Student: The target is the hydrogenase maturation factor HypC from Pseudomonadota: MCLAIPAKITALLPDGMAKVSLDGVSKVISVALIDDPAVGDYVVLHVGYALTKIDAEEAQRTLELLAEAGALAAPVPEGAA

The starting antibody Fv, numbered sequentially along each chain, is: VH: QVQLQESGPGLVKPSETLSLTCTVSGFLDSFDEKHWVRQAPGKGLEWLGVIANFRFTLYNTPFTSRLTISVDTSKNQFSLKLSSVTAADTAVYYCARIDWFGNVHWGQGTLVTVSS VL: EIVLTQSPDFQSVTPKEKVTITCRASQSVESHLHWYQQKPDQSPKLLIKHASTLVSGIPSRFSGSGSGTDFTLTINSLEAEDAATYYCQQDYSSEDTFGQGTKLEIK

The two are predicted to dock like this:
Amino acid sequence: MCLAIPAKITALLPDGMAKVSLDGVSKVISVALIDDPAVGDYVVLHVGYALTKIDAEEAQRTLELLAEAGALAAPVPEGAA
Amino acid sequence: QVQLQESGPGLVKPSETLSLTCTVSGFLDSFDEKHWVRQAPGKGLEWLGVIANFRFTLYNTPFTSRLTISVDTSKNQFSLKLSSVTAADTAVYYCARIDWFGNVHWGQGTLVTVSS
Amino acid sequence: EIVLTQSPDFQSVTPKEKVTITCRASQSVESHLHWYQQKPDQSPKLLIKHASTLVSGIPSRFSGSGSGTDFTLTINSLEAEDAATYYCQQDYSSEDTFGQGTKLEIK
Repeated sequence: MCLAIPAKITALLPDGMAKVSLDGVSKVISVALIDDPAVGDYVVLHVGYALTKIDAEEAQRTLELLAEAGALAAPVPEGAA
Repeated sequence: QVQLQESGPGLVKPSETLSLTCTVSGFLDSFDEKHWVRQAPGKGLEWLGVIANFRFTLYNTPFTSRLTISVDTSKNQFSLKLSSVTAADTAVYYCARIDWFGNVHWGQGTLVTVSS
Repeated sequence: EIVLTQSPDFQSVTPKEKVTITCRASQSVESHLHWYQQKPDQSPKLLIKHASTLVSGIPSRFSGSGSGTDFTLTINSLEAEDAATYYCQQDYSSEDTFGQGTKLEIK
């Protein structure tokens, strides 16, 4: 399985939806499968759904690794050390 | 090459419903966000709302009681209905599509005038 | 709602000069801030996405910078064809918003 680009929840929306930041692109997706979603959580997406929450420090390390490899179209999100 | 085209009446009477359709060339999928934006003559751009995942709608707060955005996937169209219009709703109306990768495609815009 | 405030509202500029337009967000949008150009009777045209990424086909004299709440669009060596109205836009929060616009004219 290829390493998925982590997406960060930027806003919670009605009806189990959220805005996320994915590789510099804002997207409206379903978080209905995520237990207790919160702004700032990192998630893994599949076909317009968030499937799982991931650790923020691990997400940030993944984003940094992808940026070094040239796999991201956008700058690493704010909050990187 | 994705193209968008707005269509609908250019003149609407006060208190009636403004109805516009955006026809998209190519495929309209659930990953695309379908937006409506308007611009009153001589004024700035005003975001009206979005429909995503075919059915989820989010409207700019002043419009929540008057605005309906919908999708007809069989015709590759999405639509705007704005009820109870007044002269303040006179504007150029744009449809726009944002794909999964963040690319934005705009329609050419259509002027709707609200006048007796 | 995130309010975007642009400065200046209007600027008359000599060709070949550097132009700077600012956009301030009422709260952080991280880097989810985009810049559009609009000429009379035309649809908006995306110039810069995600604060600083130049869109394919846009001249390199355009650049963007900033993050969080303070953003800048820069035109190095203004051309006559750059006379237009410029808008910043954010899509970070639940509702999208545009700045009020900055009109550039050539002296």

All structures and binding outcomes here are computed, not measured.

Heavy W100 rests against target K27 and shares a backbone hydrogen bond with it. What does W100F do?

Tutor: Predicted binding is weaker. The mutant's placement is uncertain, but the smaller ring may fill this site less well.

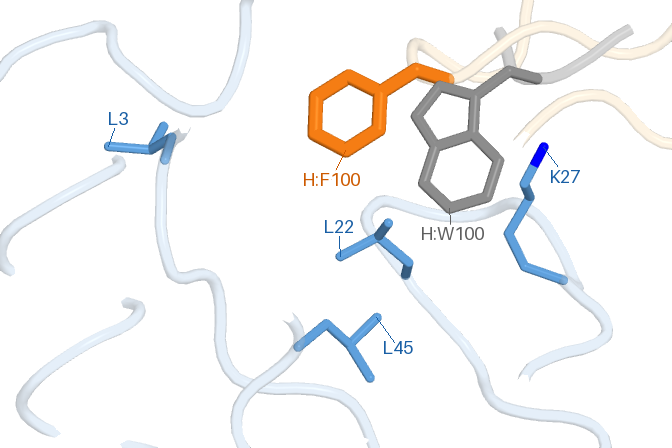
Heavy W100F near target L3, L22, K27 and L45, with the old side chain gray, the new orange and target residues blue. Each close-up shows one of several predicted models, with close polar atoms joined by dashes; the text follows the consensus of the predictions, so the two can differ.

Student: Heavy F56 lies against target L13, P14, M17 and V28. What about F56E?

Tutor: It is predicted to be very damaging, with no reliable bound structure. A charge probably suits this greasy patch poorly.

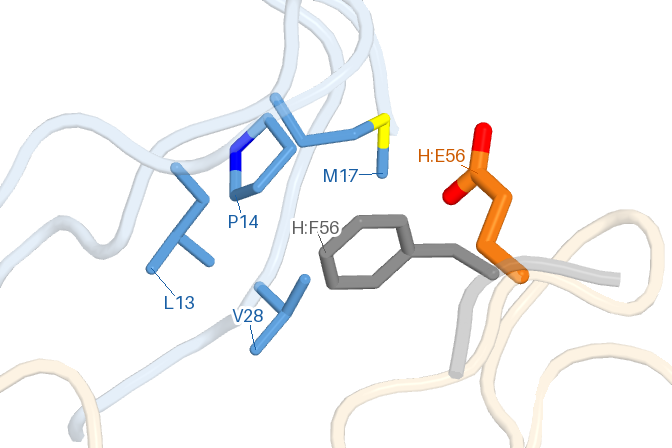
Heavy F56E, overlaid on the earlier pose, with target L13, P14, M17 and V28.

Student: Light S31 has no stable target contact, while light S93 makes a backbone hydrogen bond with target K19. How do S31K and S93M fare together?

Tutor: The predicted effect is negative. The geometry is unclear, and neither mutation can be blamed individually.

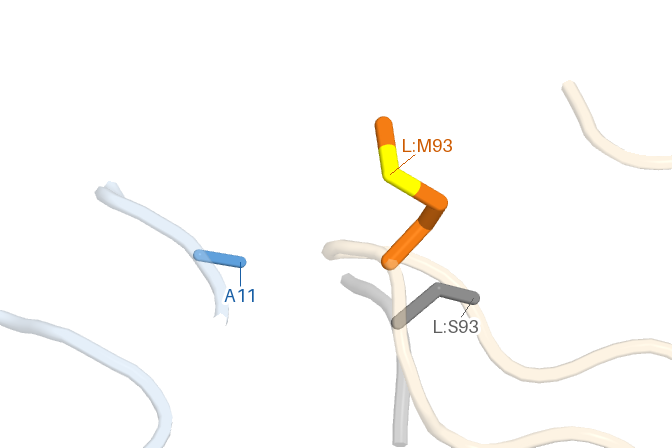
Light S93M beside target A11.

Student: Heavy F31 leans on target V47. And F31Y?

Tutor: It is predicted to be tolerated, without gain, so the starting design remains the current lead. Tyrosine also touches target G48, whose backbone gains a hydrogen bond from heavy N53, but these additions apparently count for little.

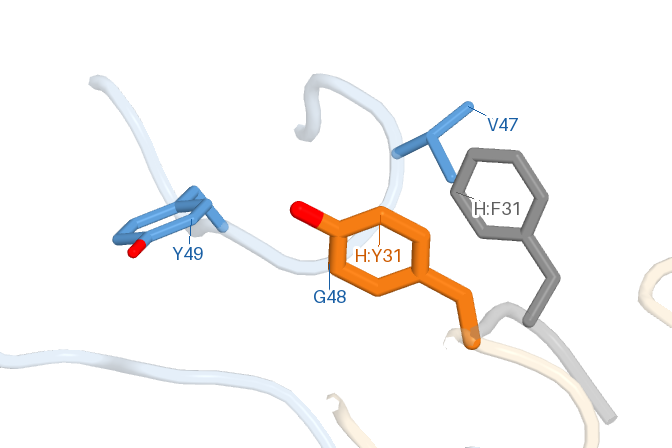
Heavy F31Y with target V47, G48 and Y49.

Student: Light H32 hydrogen-bonds to target S21 and also contacts G24, V25 and S26. Light S94 grazes target A11, L13 and K19. What of H32I with S94T?

Tutor: This is a far poorer predicted binder, with no dependable placement. Losing histidine's snug polar fit is the likelier cause, though that mutation isn't isolated.

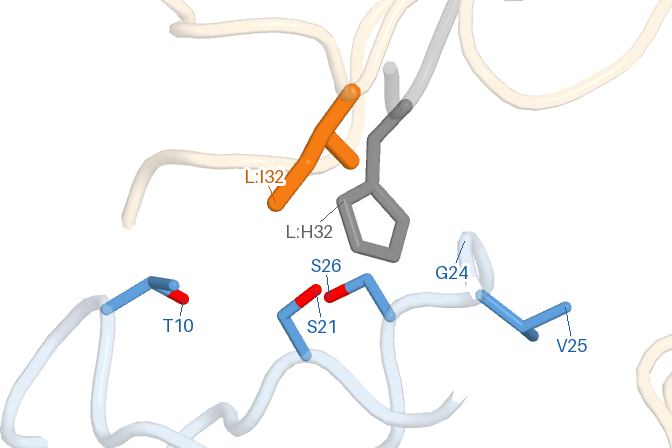
Light H32I with target T10, S21, G24, V25 and S26.

Student: Light E30 forms a salt bridge with target K8. What happens with E30Q?

Tutor: Predicted binding is much weaker, and the pose is uncertain. Glutamine is similar in size but neutral, which suggests the charge matters.

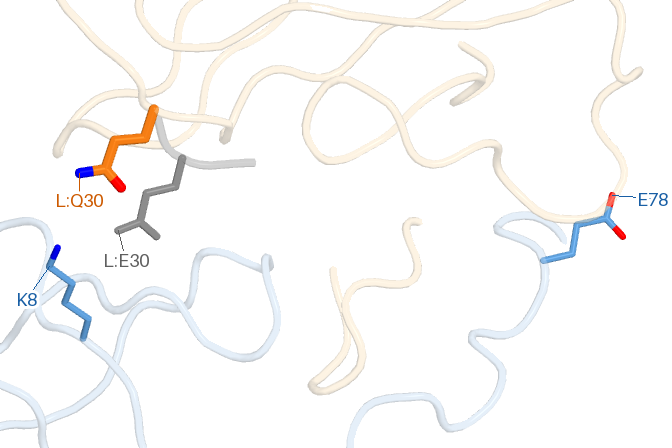
Light E30Q with target K8 and E78.

Student: Light S94 brushes target A11, L13 and K19, and light E95 has no lasting contact. What about S94A with E95Y?

Tutor: The pair is predicted to strengthen binding, and this mutant becomes the current lead. Contacts at both positions are unchanged, so they don't explain the gain.

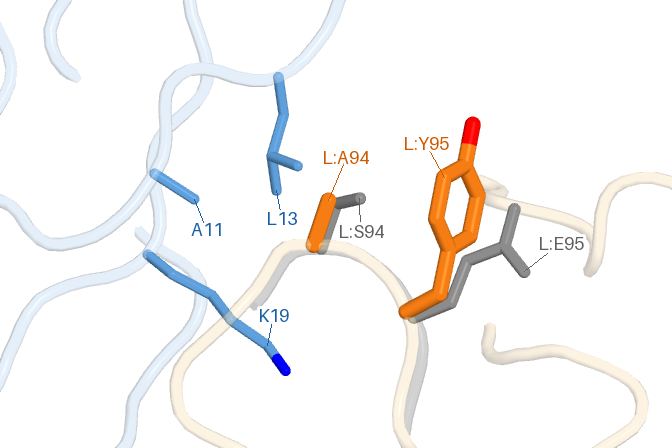
Light S94A and E95Y near target A11, L13 and K19.

Student: Heavy W100 now touches target L22, K27 and G48. Light Y92 sits against target T10, with a backbone hydrogen bond. How does W100F plus Y92H compare?

Tutor: It is a poorer predicted binder. Histidine keeps the T10 contacts. Phenylalanine keeps L22 and the K27 backbone bond but loses packing against K27 and G48, a plausible cause given W100F's result alone.

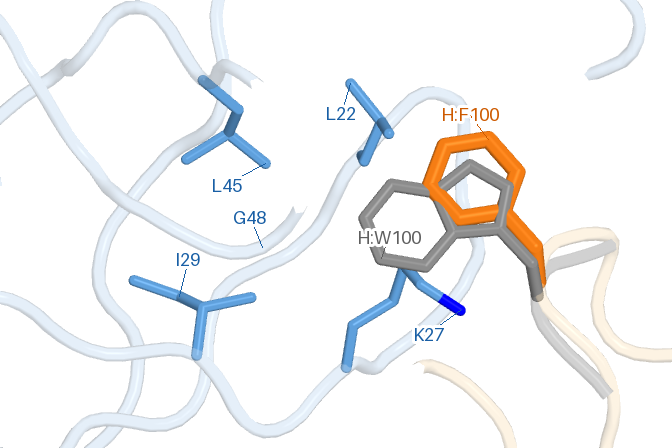
Heavy W100F with target L22, K27, I29, L45 and G48.

Student: What about heavy F31H, at target V47, together with light Y92F, at target T10?

Tutor: The predicted effect is positive, and both join the current lead. The V47 and T10 contacts persist, leaving the reason, and each mutation's share, unclear.

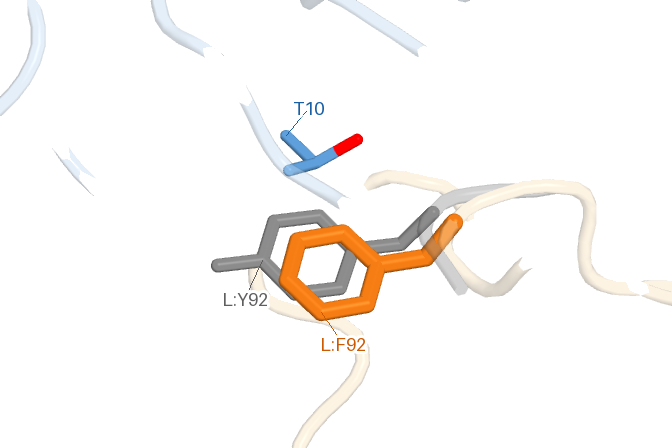
Light Y92F beside target T10.

Student: Heavy F56 covers the hydrophobic patch, and light F92 meets target T10. Suppose we combine F56L and F92R?

Tutor: That is predicted to weaken binding greatly, and no trustworthy pose emerges. Leucine may cover the patch less fully than a ring, though arginine could contribute.

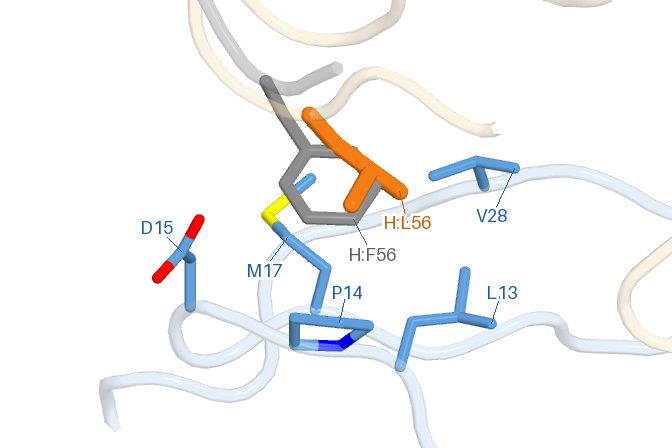
Heavy F56L with target L13, P14, D15, M17 and V28.

Student: Heavy W100 currently contacts target L22, K27 and L45, while heavy F101 skims target V25 and K27. What do W100L and F101V do together?

Tutor: Predicted binding is far weaker. Leucine only grazes V25 and K27, without the backbone bond, and valine just brushes V25. Smaller side chains probably leave this surface underfilled.

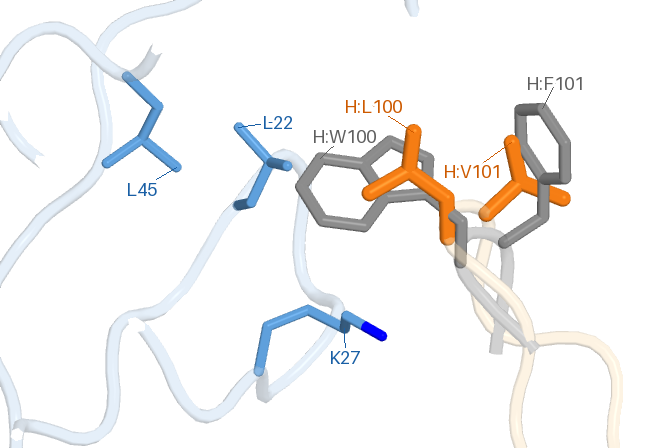
Heavy W100L and F101V with target L22, K27 and L45.

Student: Heavy N53 lightly touches target M17, V28, S30 and G48. How does N53I fare?

Tutor: It is predicted to be advantageous and enters the current lead. Isoleucine itself makes only glancing contacts, but neighboring heavy F54 now settles against target M17, S30 and Y49. That may outweigh the packing lost between heavy E33 and target V28, and between heavy W100 and target L45.

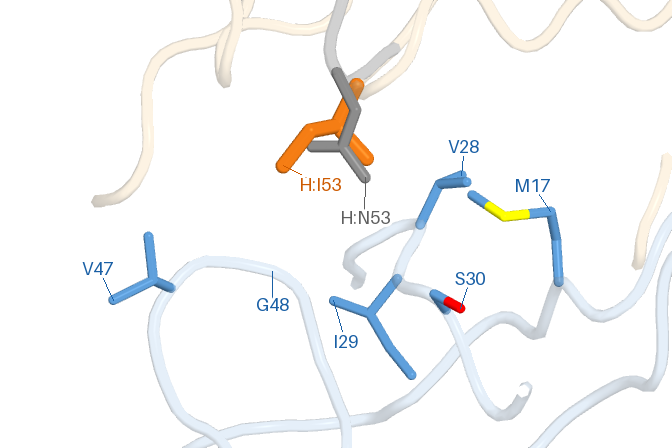
Heavy N53I with target M17, V28, I29, S30, V47 and G48.

Student: Light E30 pairs with target K8. Light D91 rests on target S26 and has backbone hydrogen bonds with it and K19. What about E30L with D91N?

Tutor: The pair is predicted to weaken binding. Asparagine keeps those bonds, but the S26 packing and K8 salt bridge disappear, as does heavy E33's hydrogen bond to the target V28 backbone. Given E30Q, the lost bridge probably contributes.

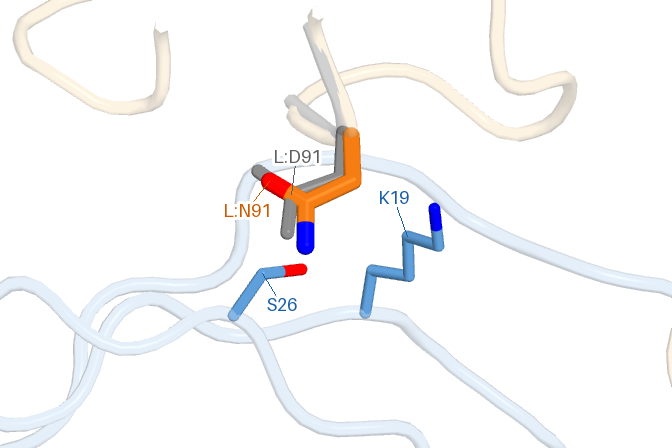
Light D91N with target K19 and S26.

Student: Light F92 has packing and a backbone hydrogen bond at target T10. What if F92Y restores tyrosine?

Tutor: Predicted binding is about the same, so the current lead keeps phenylalanine. Both contacts remain, suggesting the hydroxyl matters little.

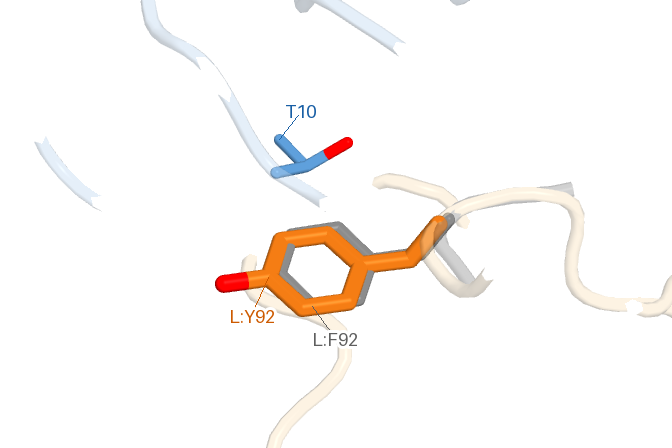
Light F92Y beside target T10.

Student: And light F92T, at that same contact?

Tutor: The predicted effect is neutral, and the current lead stands. The packing goes but the backbone bond stays, so the ring seems dispensable.

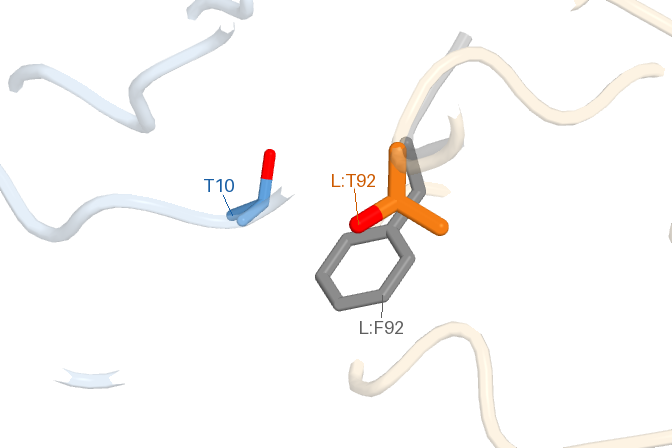
Light F92T beside target T10.

Student: Heavy F56 sits on its hydrophobic patch, and light T53 just reaches target A73. What of F56P with T53V?

Tutor: The predicted effect is strongly negative, with the complex poorly defined. Proline removes the aromatic ring and may distort the loop, although T53V's part is unknown.

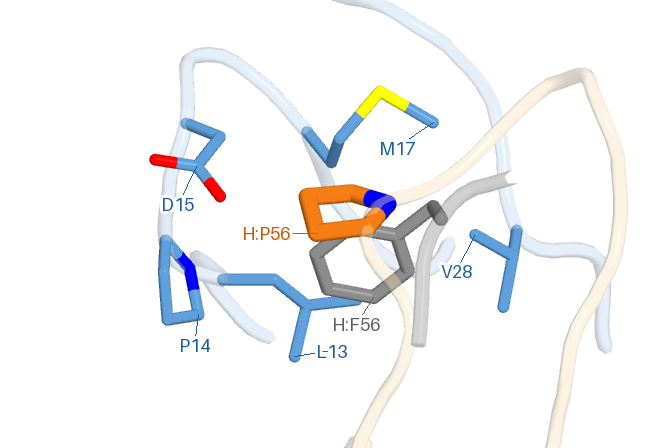
Heavy F56P, overlaid on the earlier pose, with target L13, P14, D15, M17 and V28.

Student: Which design comes out best overall?

Tutor: The one carrying heavy F31H and N53I with light Y92F, S94A and E95Y. It has a confidently modelled interface and much stronger predicted binding than the start: VH: QVQLQESGPGLVKPSETLSLTCTVSGFLDSHDEKHWVRQAPGKGLEWLGVIAIFRFTLYNTPFTSRLTISVDTSKNQFSLKLSSVTAADTAVYYCARIDWFGNVHWGQGTLVTVSS VL: EIVLTQSPDFQSVTPKEKVTITCRASQSVESHLHWYQQKPDQSPKLLIKHASTLVSGIPSRFSGSGSGTDFTLTINSLEAEDAATYYCQQDFSAYDTFGQGTKLEIK

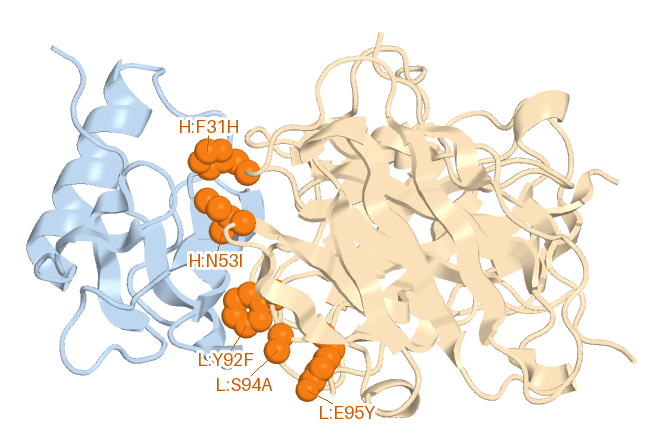
The final complex, with the target pale blue, the binder pale orange and side chains that differ from the start as orange spheres.

Student: So what does HypC want from a binder?

Tutor: The predictions favor aromatic anchors on the heavy chain: F56 on target L13, P14, M17 and V28, and W100 against target L22 and K27. Isoleucine at heavy 53 appears to help F54 extend that packing.

On the light chain, they favor a negative charge at 30 facing target K8, and probably histidine at 32 against target S21. Light D96 also pairs with target K19, though no mutant tests it. Light 91 to 93 supply backbone hydrogen bonds, with 92 accepting phenylalanine, tyrosine or threonine. Light A94 with Y95, and heavy H31 with light F92, are favored as pairs for unclear reasons.

The predictions argue against shrinking heavy W100, replacing the ring of heavy F56, or neutralizing light E30.